Side-chain swaps in a minibinder against a Curtobacterium DUF559 protein

Our target was a DUF559 domain-containing protein from Curtobacterium.

Target sequence: MISHESAVAMLGLPWLGEFPTHVVATDPRRATGQRRAHLQKVGGAGRPIACASVGGLPVTTLVVTGVDVALRASFRTAVVVLDAVLARGVPQDALLAELRSREPRPRASTRARRAIEFADAAADSPGESVARLCWAEAGFPPPVLQQEFRDAAGLIGRVDFWFEDAGVVVEFDGLVKYRDRTMRAGRSPERVVIDEKLREDRLRAHRHVRRVVRVTWPDVEPGGNGPAALEAAGVRRVR

Starting binder: SLKEEIKEAEKELKKARDARDANFGNPKKGKKKAAPYIPKGWEKREELQMKVFYLRLALALGEMEEDEANGDDGDEDEDE

A model of the two together, with the target as the first chain:
């Protein structure tokens, strides 16, 4: 059955970077992997593997796929995928139970469990997932995700990250995603810029908000300026 | 052939990625306006990425069929 990053693609889950050149499939009859020119087989160790049908092909379920990724992908990629898996309504406990049933080696088990426990359904895009991990790795306290703000005129909106003690709002500016959504809503690019400016002004005027910080992909990549920008805005590292 | 289709799709995907990176990594192109920071063809980049994936899936499915026909021997006739 189609598995790992190939199942991620077929299930419509996000993936960081390029898909590998080999399509990945798990074979429950095999103990070990096998690599072909275009196919990478992964051994299923004789375990039953839950699958669904996608386009008439057997594909590992969201739970199995999430754990496959947690065990093999980079931690950043695993967090991106797992956030989306939780957002699909998969409970964290189902992922942890599937992980335990695999009886993985201690280091792999610890890393996968940490990715599953760090995952949060409230992350609304790969950029927010990566940014959230960036903040945690820099030693900042966990932010509130998707905090709503209101003023006398009503709802201002939801923000990606709210660092309550510092009074700092952090927004991940995934420009392309934001513009596609705006175009579907029928507003001109100029109107979107105006609306975003007005929303930001209302946030900055809110009695609890001391700063609004915007970050982009370069800011949240390794060595990026995101952590320094948060610190300059008043967010204190707790580790 | 599928291999030729993959190579062409990968070429187009690389072109779309390079254009996106140039727009974000080089803001001084002298053409910055109210919405210049959305790179052209970024939706096409996502479509191309999935096209490449499904073309590779077709090749992999052929290898799976060969394995099932040959009892999982990995009998693949590969010429690059």
């Amino acid at each position: 059955m189609i598995s790992h990053e190939s199942a991620v693609a077929m299930l419509g889950l996000p993936w960081l970077g390029e898909f590998p050149t080999h399509v990945v499939a798990t074979d429950p009859r095999r103990a070990t992997g096998q690599r072909r020119a275009h196919l990478q087989k992964v051994g299923g160790a004789g375990r039953p593997i839950a699958c669904a049908s996608v386009g008439g092909l057997p594909v590992t379920t969201l739970v199995v796929t999430g754990v496959d990724v947690a065990l093999r992908a980079s931690f950043r990629t695993a967090v991106v995928v797992l956030d989306a898996v939780l957002a699909r309504g998969v409970p964290q406990d189902a992922l942890l139970a599937e992980l335990r049933s695999r009886e993985p080696r201690p280091r792999a088990s610890t890393r996968a469990r940490r990715a599953i426990e760090f995952a949060d359904a409230a992350a609304d895009s790969p950029g927010e997932s990566v940014a959230r991990l960036c903040w945690a790795e820099a030693g900042f306290p966990p932010p509130v995700l998707q905090q709503e703000f209101r003023d006398a005129a009503g709802l201002i909106g939801r923000v990606d990250f709210w660092f309550e003690d510092a009074g700092v709002v952090v927004e991940f500016d995934g420009l392309v995603k934001y513009r596609d959504r705006t175009m579907r809503a029928g507003r001109s690019p100029e109107r979107v810029v105006i609306d975003e400016k007005l929303r930001e002004d209302r946030l900055r005027a809110h009695r609890h908000v001391r700063r609004v910080v915007r970050v982009t992909w370069p800011d949240v990549e390794p060595g990026g300026n995101g952590p320094a920008a948060l610190e300059a805005a008043g967010v204190r590292r707790v580790r | 052939s599928l291999k030729e289709e993959i190579k062409e799709a990968e070429k187009e995907l690389k072109k779309a990625r390079d254009a996106r990176d140039a727009n974000f990594g080089n803001p001084k192109k002298g053409k910055k306006k109210a919405a210049p920071y959305i790179p052209k063809g970024w939706e096409k980049r996502e479509e191309l990425q999935m096209k490449v994936f499904y073309l590779r899936l077709a090749l992999a499915l052929g290898e799976m069929e060969e394995d099932e026909a040959n009892g999982d021997d990995g009998d693949e006739d590969e010429d690059e």

All the structures and binding effects described here were computed, and none was measured.

We began with I38V, in a binder loop where the isoleucine rested against target R179. With valine in place, predicted binding stayed about level, so the starting design remained the parent, our best design so far. Valine still reached R179, suggesting that this contact could spare a methyl group.

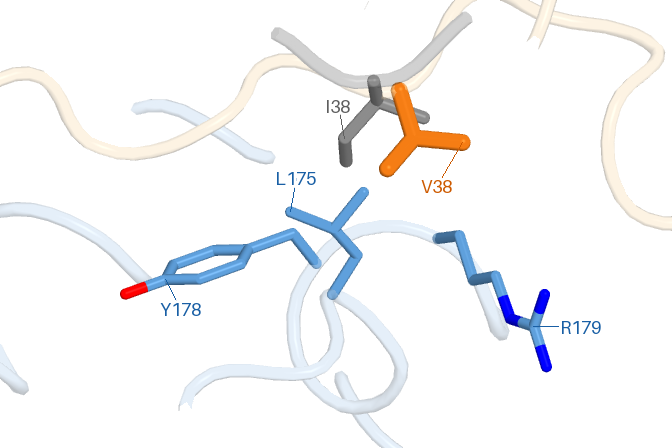
I38V beside target L175, Y178 and R179, with the old side chain gray, the new one orange and target residues blue. These views use one predicted model apiece and draw its polar contacts as dashes; the discussion ignores those that don't recur across predictions.

Next came D72F, at a loop aspartate that only grazed target R30, Q34 and K41. The computed verdict was essentially no change, and we kept the parent. The phenylalanine found no lasting partner, and a new salt bridge between binder E46 and target R179 brought no evident net benefit.

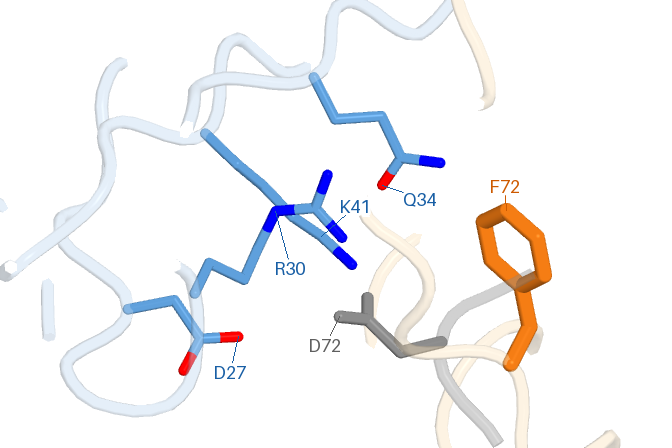
D72F with target D27, R30, Q34 and K41.

A60I took us to the binder's second helix, where alanine sat against target strand residues V23 and L39. This candidate underperformed the parent in the prediction and was dropped. It could not be placed reliably on the target, perhaps because a branched side chain needed more room than this close approach allowed.

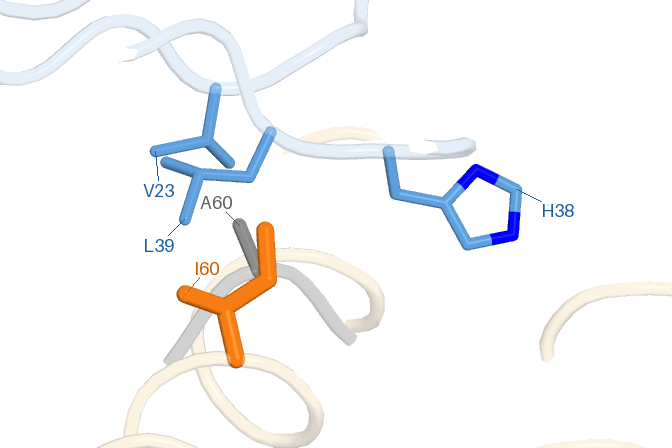
A60I with target V23, H38 and L39.

I38L revisited the loop isoleucine beside target R179. With leucine there, modelled binding held roughly steady, and the parent stayed. Leucine touched target Y178 as well as R179, but the position seemed to care little which of these aliphatic shapes it carried.

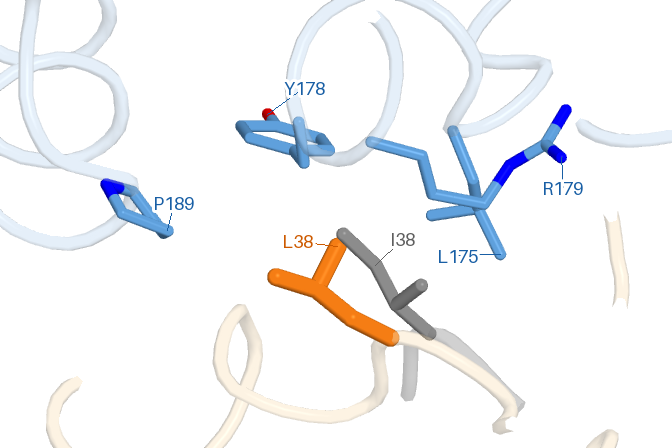
I38L with target L175, Y178, R179 and P189.

E78D shortened a glutamate in the binder's acidic tail that had no stable contact with the target. The predicted verdict was no real change, and the swap was left behind. Aspartate was equally unengaged and kept the same charge, which probably explained the result.

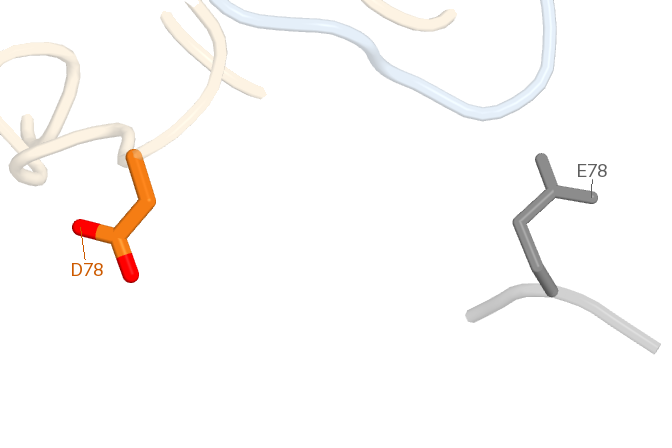
E78D, with the old binder laid onto the new pose and no target residue near enough to draw.

The next candidate combined E43K, F53V and R56M in the second helix. E43 had no regular partner, F53 lay against target helix residues S6, A9 and M10, and R56 leaned on target T21. The binder bearing these swaps was predicted to fall far short of the parent and was discarded. No trustworthy bound arrangement emerged. Losing the aromatic ring was a plausible cause, but the swaps' effects could not be separated.

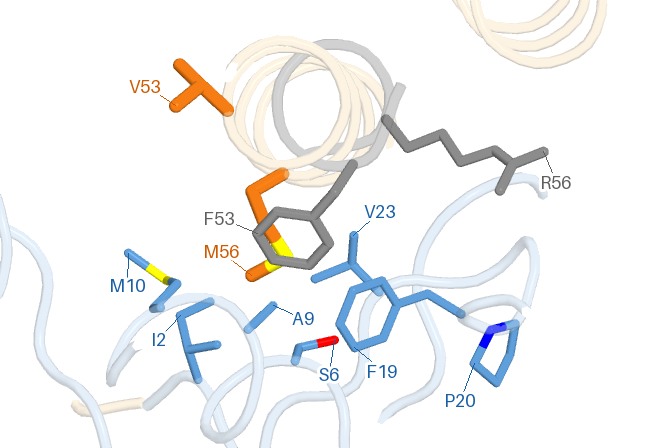
R56M and F53V, laid onto the parent's pose, with target residues including S6, A9, M10 and F19.

F53H then changed only the ring that covered target S6, A9 and M10. With histidine in place, predicted binding fell sharply, so phenylalanine stayed. The model gave no dependable complex to inspect. Histidine is aromatic too, but smaller and more polar, so this patch probably needed a broad, nonpolar face.

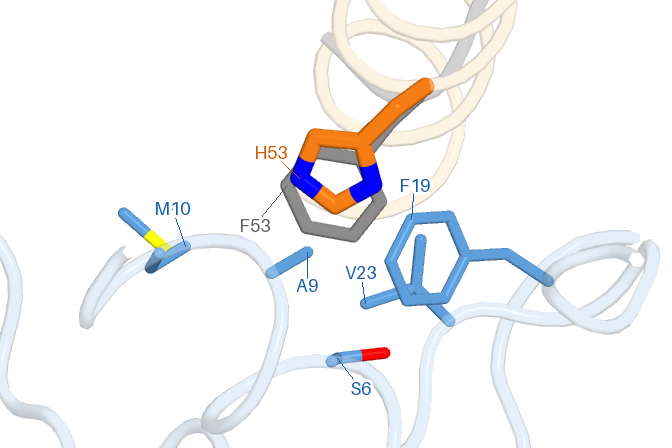
F53H with target S6, A9, M10, F19 and V23.

R45Y replaced a second-helix arginine that had no persistent hold on the target. The computed verdict was improvement, and this candidate became the parent. Tyrosine both lay against target loop residue E18 and hydrogen-bonded to it. You might expect arginine to suit a glutamate better, but the rigid ring may have presented a donor and a packing surface more steadily.

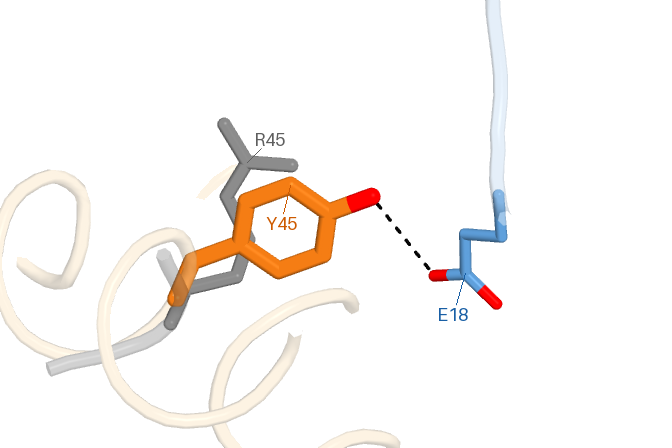
R45Y with target E18.

On that parent came P36W, E43Y and Q49Y. Loop residue P36 had no consistent contact, while in the second helix E43 brushed target R179 and Q49 brushed target G17 and E18. This candidate underperformed the parent in the model and was set aside. Y43 met target R179 and Y49 met target F19, while W36 stayed unengaged. However, binder Y45 lost its grip on target E18, and binder F24 parted from target W217. Those losses may have outweighed the gains, though no single swap could be blamed.

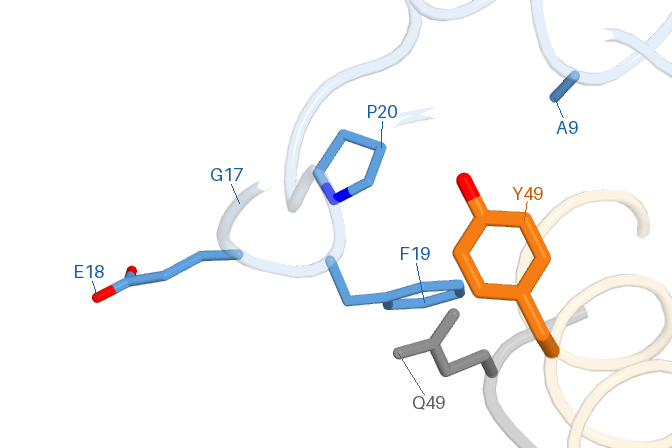
Q49Y with target A9, G17, E18, F19 and P20.

Another second-helix combination joined E43Y, F53N and E63Q. E43 skimmed target R179, and F53 covered target S6, A9 and M10. E63 nestled along target R36 through L39, hydrogen-bonding to the backbone of A37, H38 and L39. With these swaps in place, predicted binding dropped steeply, and the parent stood. The binder had no convincing placement. A small polar residue at position 53 fitted the earlier losses there, although removing the charge at 63 could also have mattered.

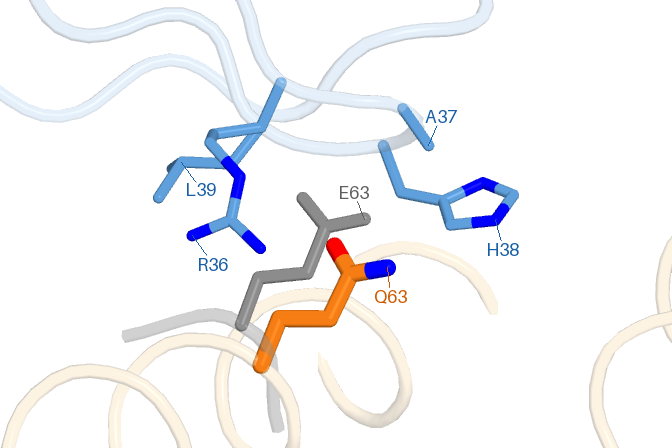
E63Q, laid onto the parent's pose, with target R36, A37, H38 and L39.

Q49K exchanged the second-helix glutamine that lightly touched target G17 and E18. The verdict was improved predicted binding, and K49 joined Y45 in the parent. Lysine hydrogen-bonded to the backbone of target W15 and G17 and rested on F19. Binder M50 and F53 also gained contact with target F19, and binder L13 with target E18. Lysine's long reach probably brought its amine to the loop's carbonyls, helping its neighbours settle.

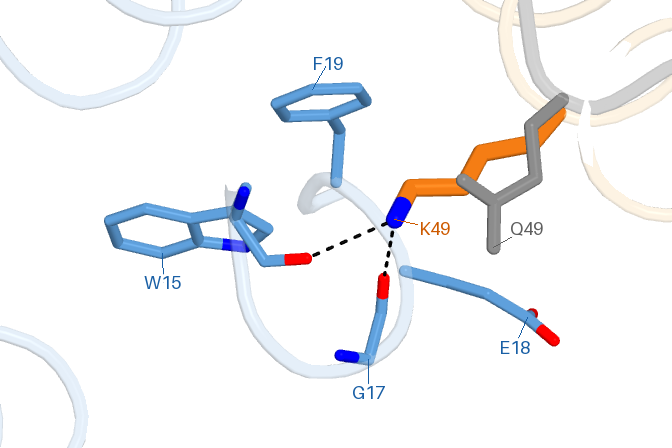
Q49K with target W15, G17, E18 and F19.

F24M altered a binder loop residue lying against target L175 and W217. In the prediction, this candidate performed much like the parent and was not carried forward. Methionine kept W217 and traded L175 for target P218, while binder W42 picked up L175 and W217. The nonpolar contact seemed merely to have been redistributed.

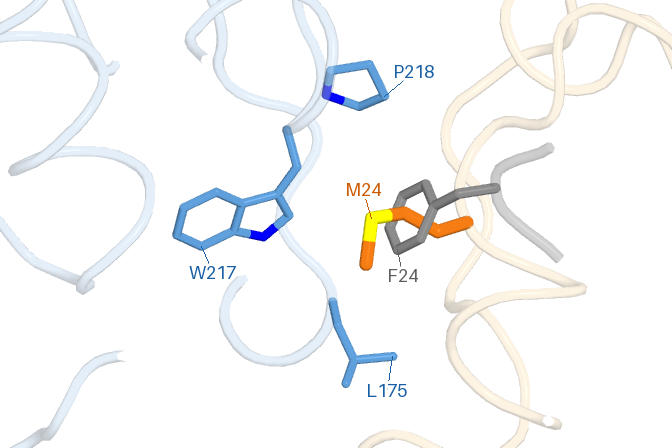
F24M with target L175, W217 and P218.

Then came N23S in the first helix, K31E in the loop and W42E in the second helix. None of the old residues held the target steadily in the parent. With these swaps in place, predicted binding rose, and all three were carried forward. S23 and E31 remained unengaged, but E42 lay against target L175 and hydrogen-bonded to W217. Binder Y37 also settled onto target D173 and T216, and binder P39 onto target Y178. Replacing a bulky ring with a hydrogen-bond acceptor may have let the binder's loop approach, but W42E was never tested alone.

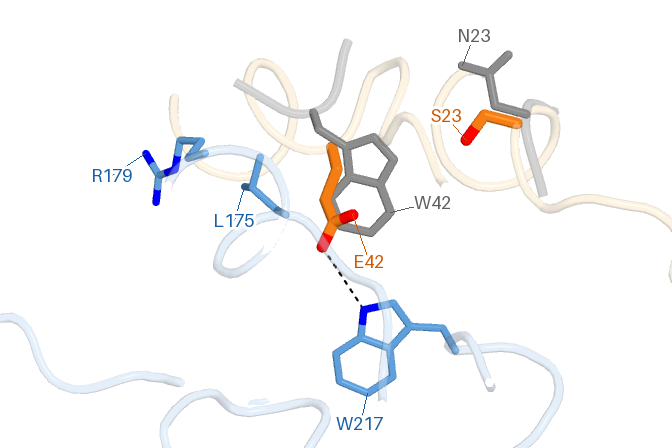
W42E and N23S with target L175, R179 and W217.

E68K reversed the charge of a second-helix glutamate that formed a salt bridge with target R29. The computed verdict was little or no change, so E68 stayed. Lysine found no steady partner, while binder K49 gained packing against target G17. The bridge may have been worth little, as is common for ion pairs exposed to water.

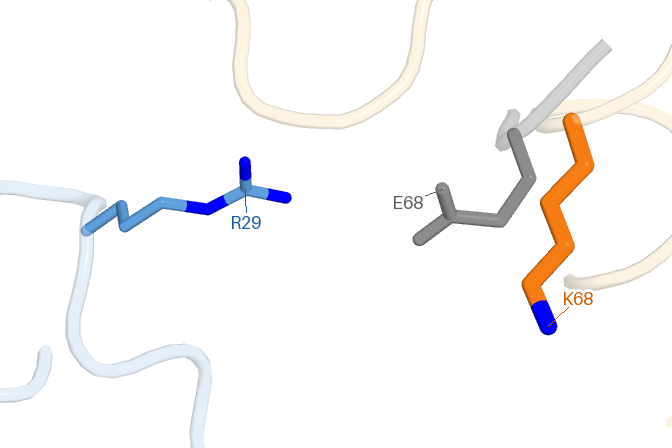
E68K with target R29.

Y45R put arginine back in place of the tyrosine that packed against and hydrogen-bonded to target E18. The binder bearing it was predicted to underperform the parent, and tyrosine was retained. Arginine only skimmed target G17 and E18. Binder P39 also lost target L175 and Y178, and binder E42 lost its hydrogen bond to target W217, suggesting that the tyrosine steadied the interface beyond its own site.

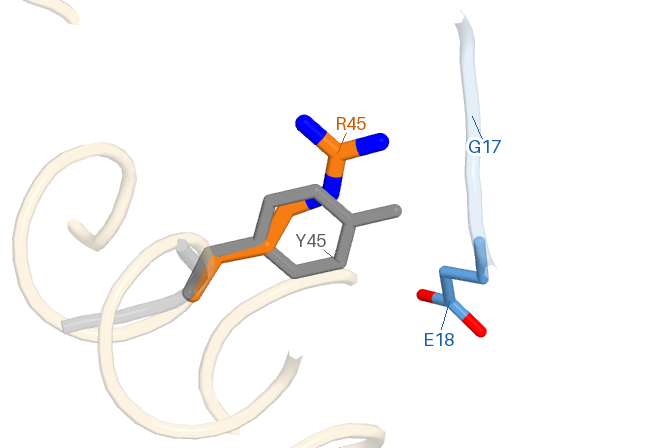
Y45R with target G17 and E18.

The best design overall therefore carried N23S, K31E, W42E, R45Y and Q49K. Its interface was confidently modelled, and its predicted binding was far better than the starting design's.

Final binder: SLKEEIKEAEKELKKARDARDASFGNPKKGEKKAAPYIPKGEEKYEELKMKVFYLRLALALGEMEEDEANGDDGDEDEDE

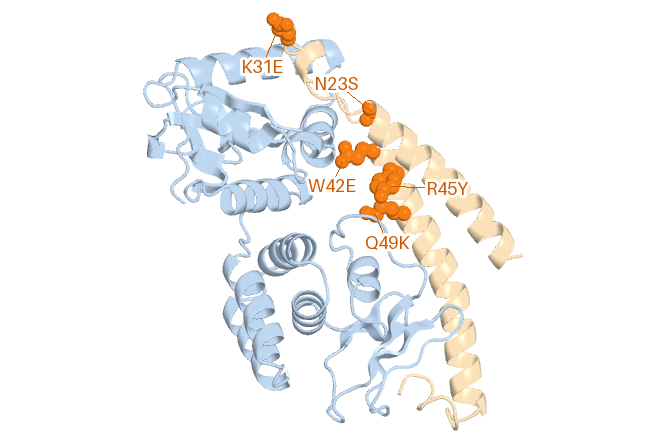
The final complex, with the target pale blue, the binder pale orange and side chains that differ from the start as orange spheres.

So what did this target want? The predictions favored a second helix with a nonpolar face: phenylalanine at binder position 53 against target S6, A9, M10 and F19, flanked by binder M50 and L57, and a small alanine at 60 against target V23 and L39. Further along, binder E63 met the target backbone from A37 to L39, while binder E66 and D67 paired with target R36, and D67 also with target K41, though none of these acids was tested alone.

For the target loop from W15 to F19, the predictions favored hydrogen-bond donors that could also pack, namely tyrosine at binder position 45 and lysine at 49. Glutamate at 42, facing target W217, was favored as part of a combination. Binder positions 24, 38, 68, 72 and 78 tolerated the swaps tried without gain. The changes to avoid, by these predictions, were a smaller or more polar residue at 53, branched bulk at 60, and anything that pulled binder Y45 away from target E18.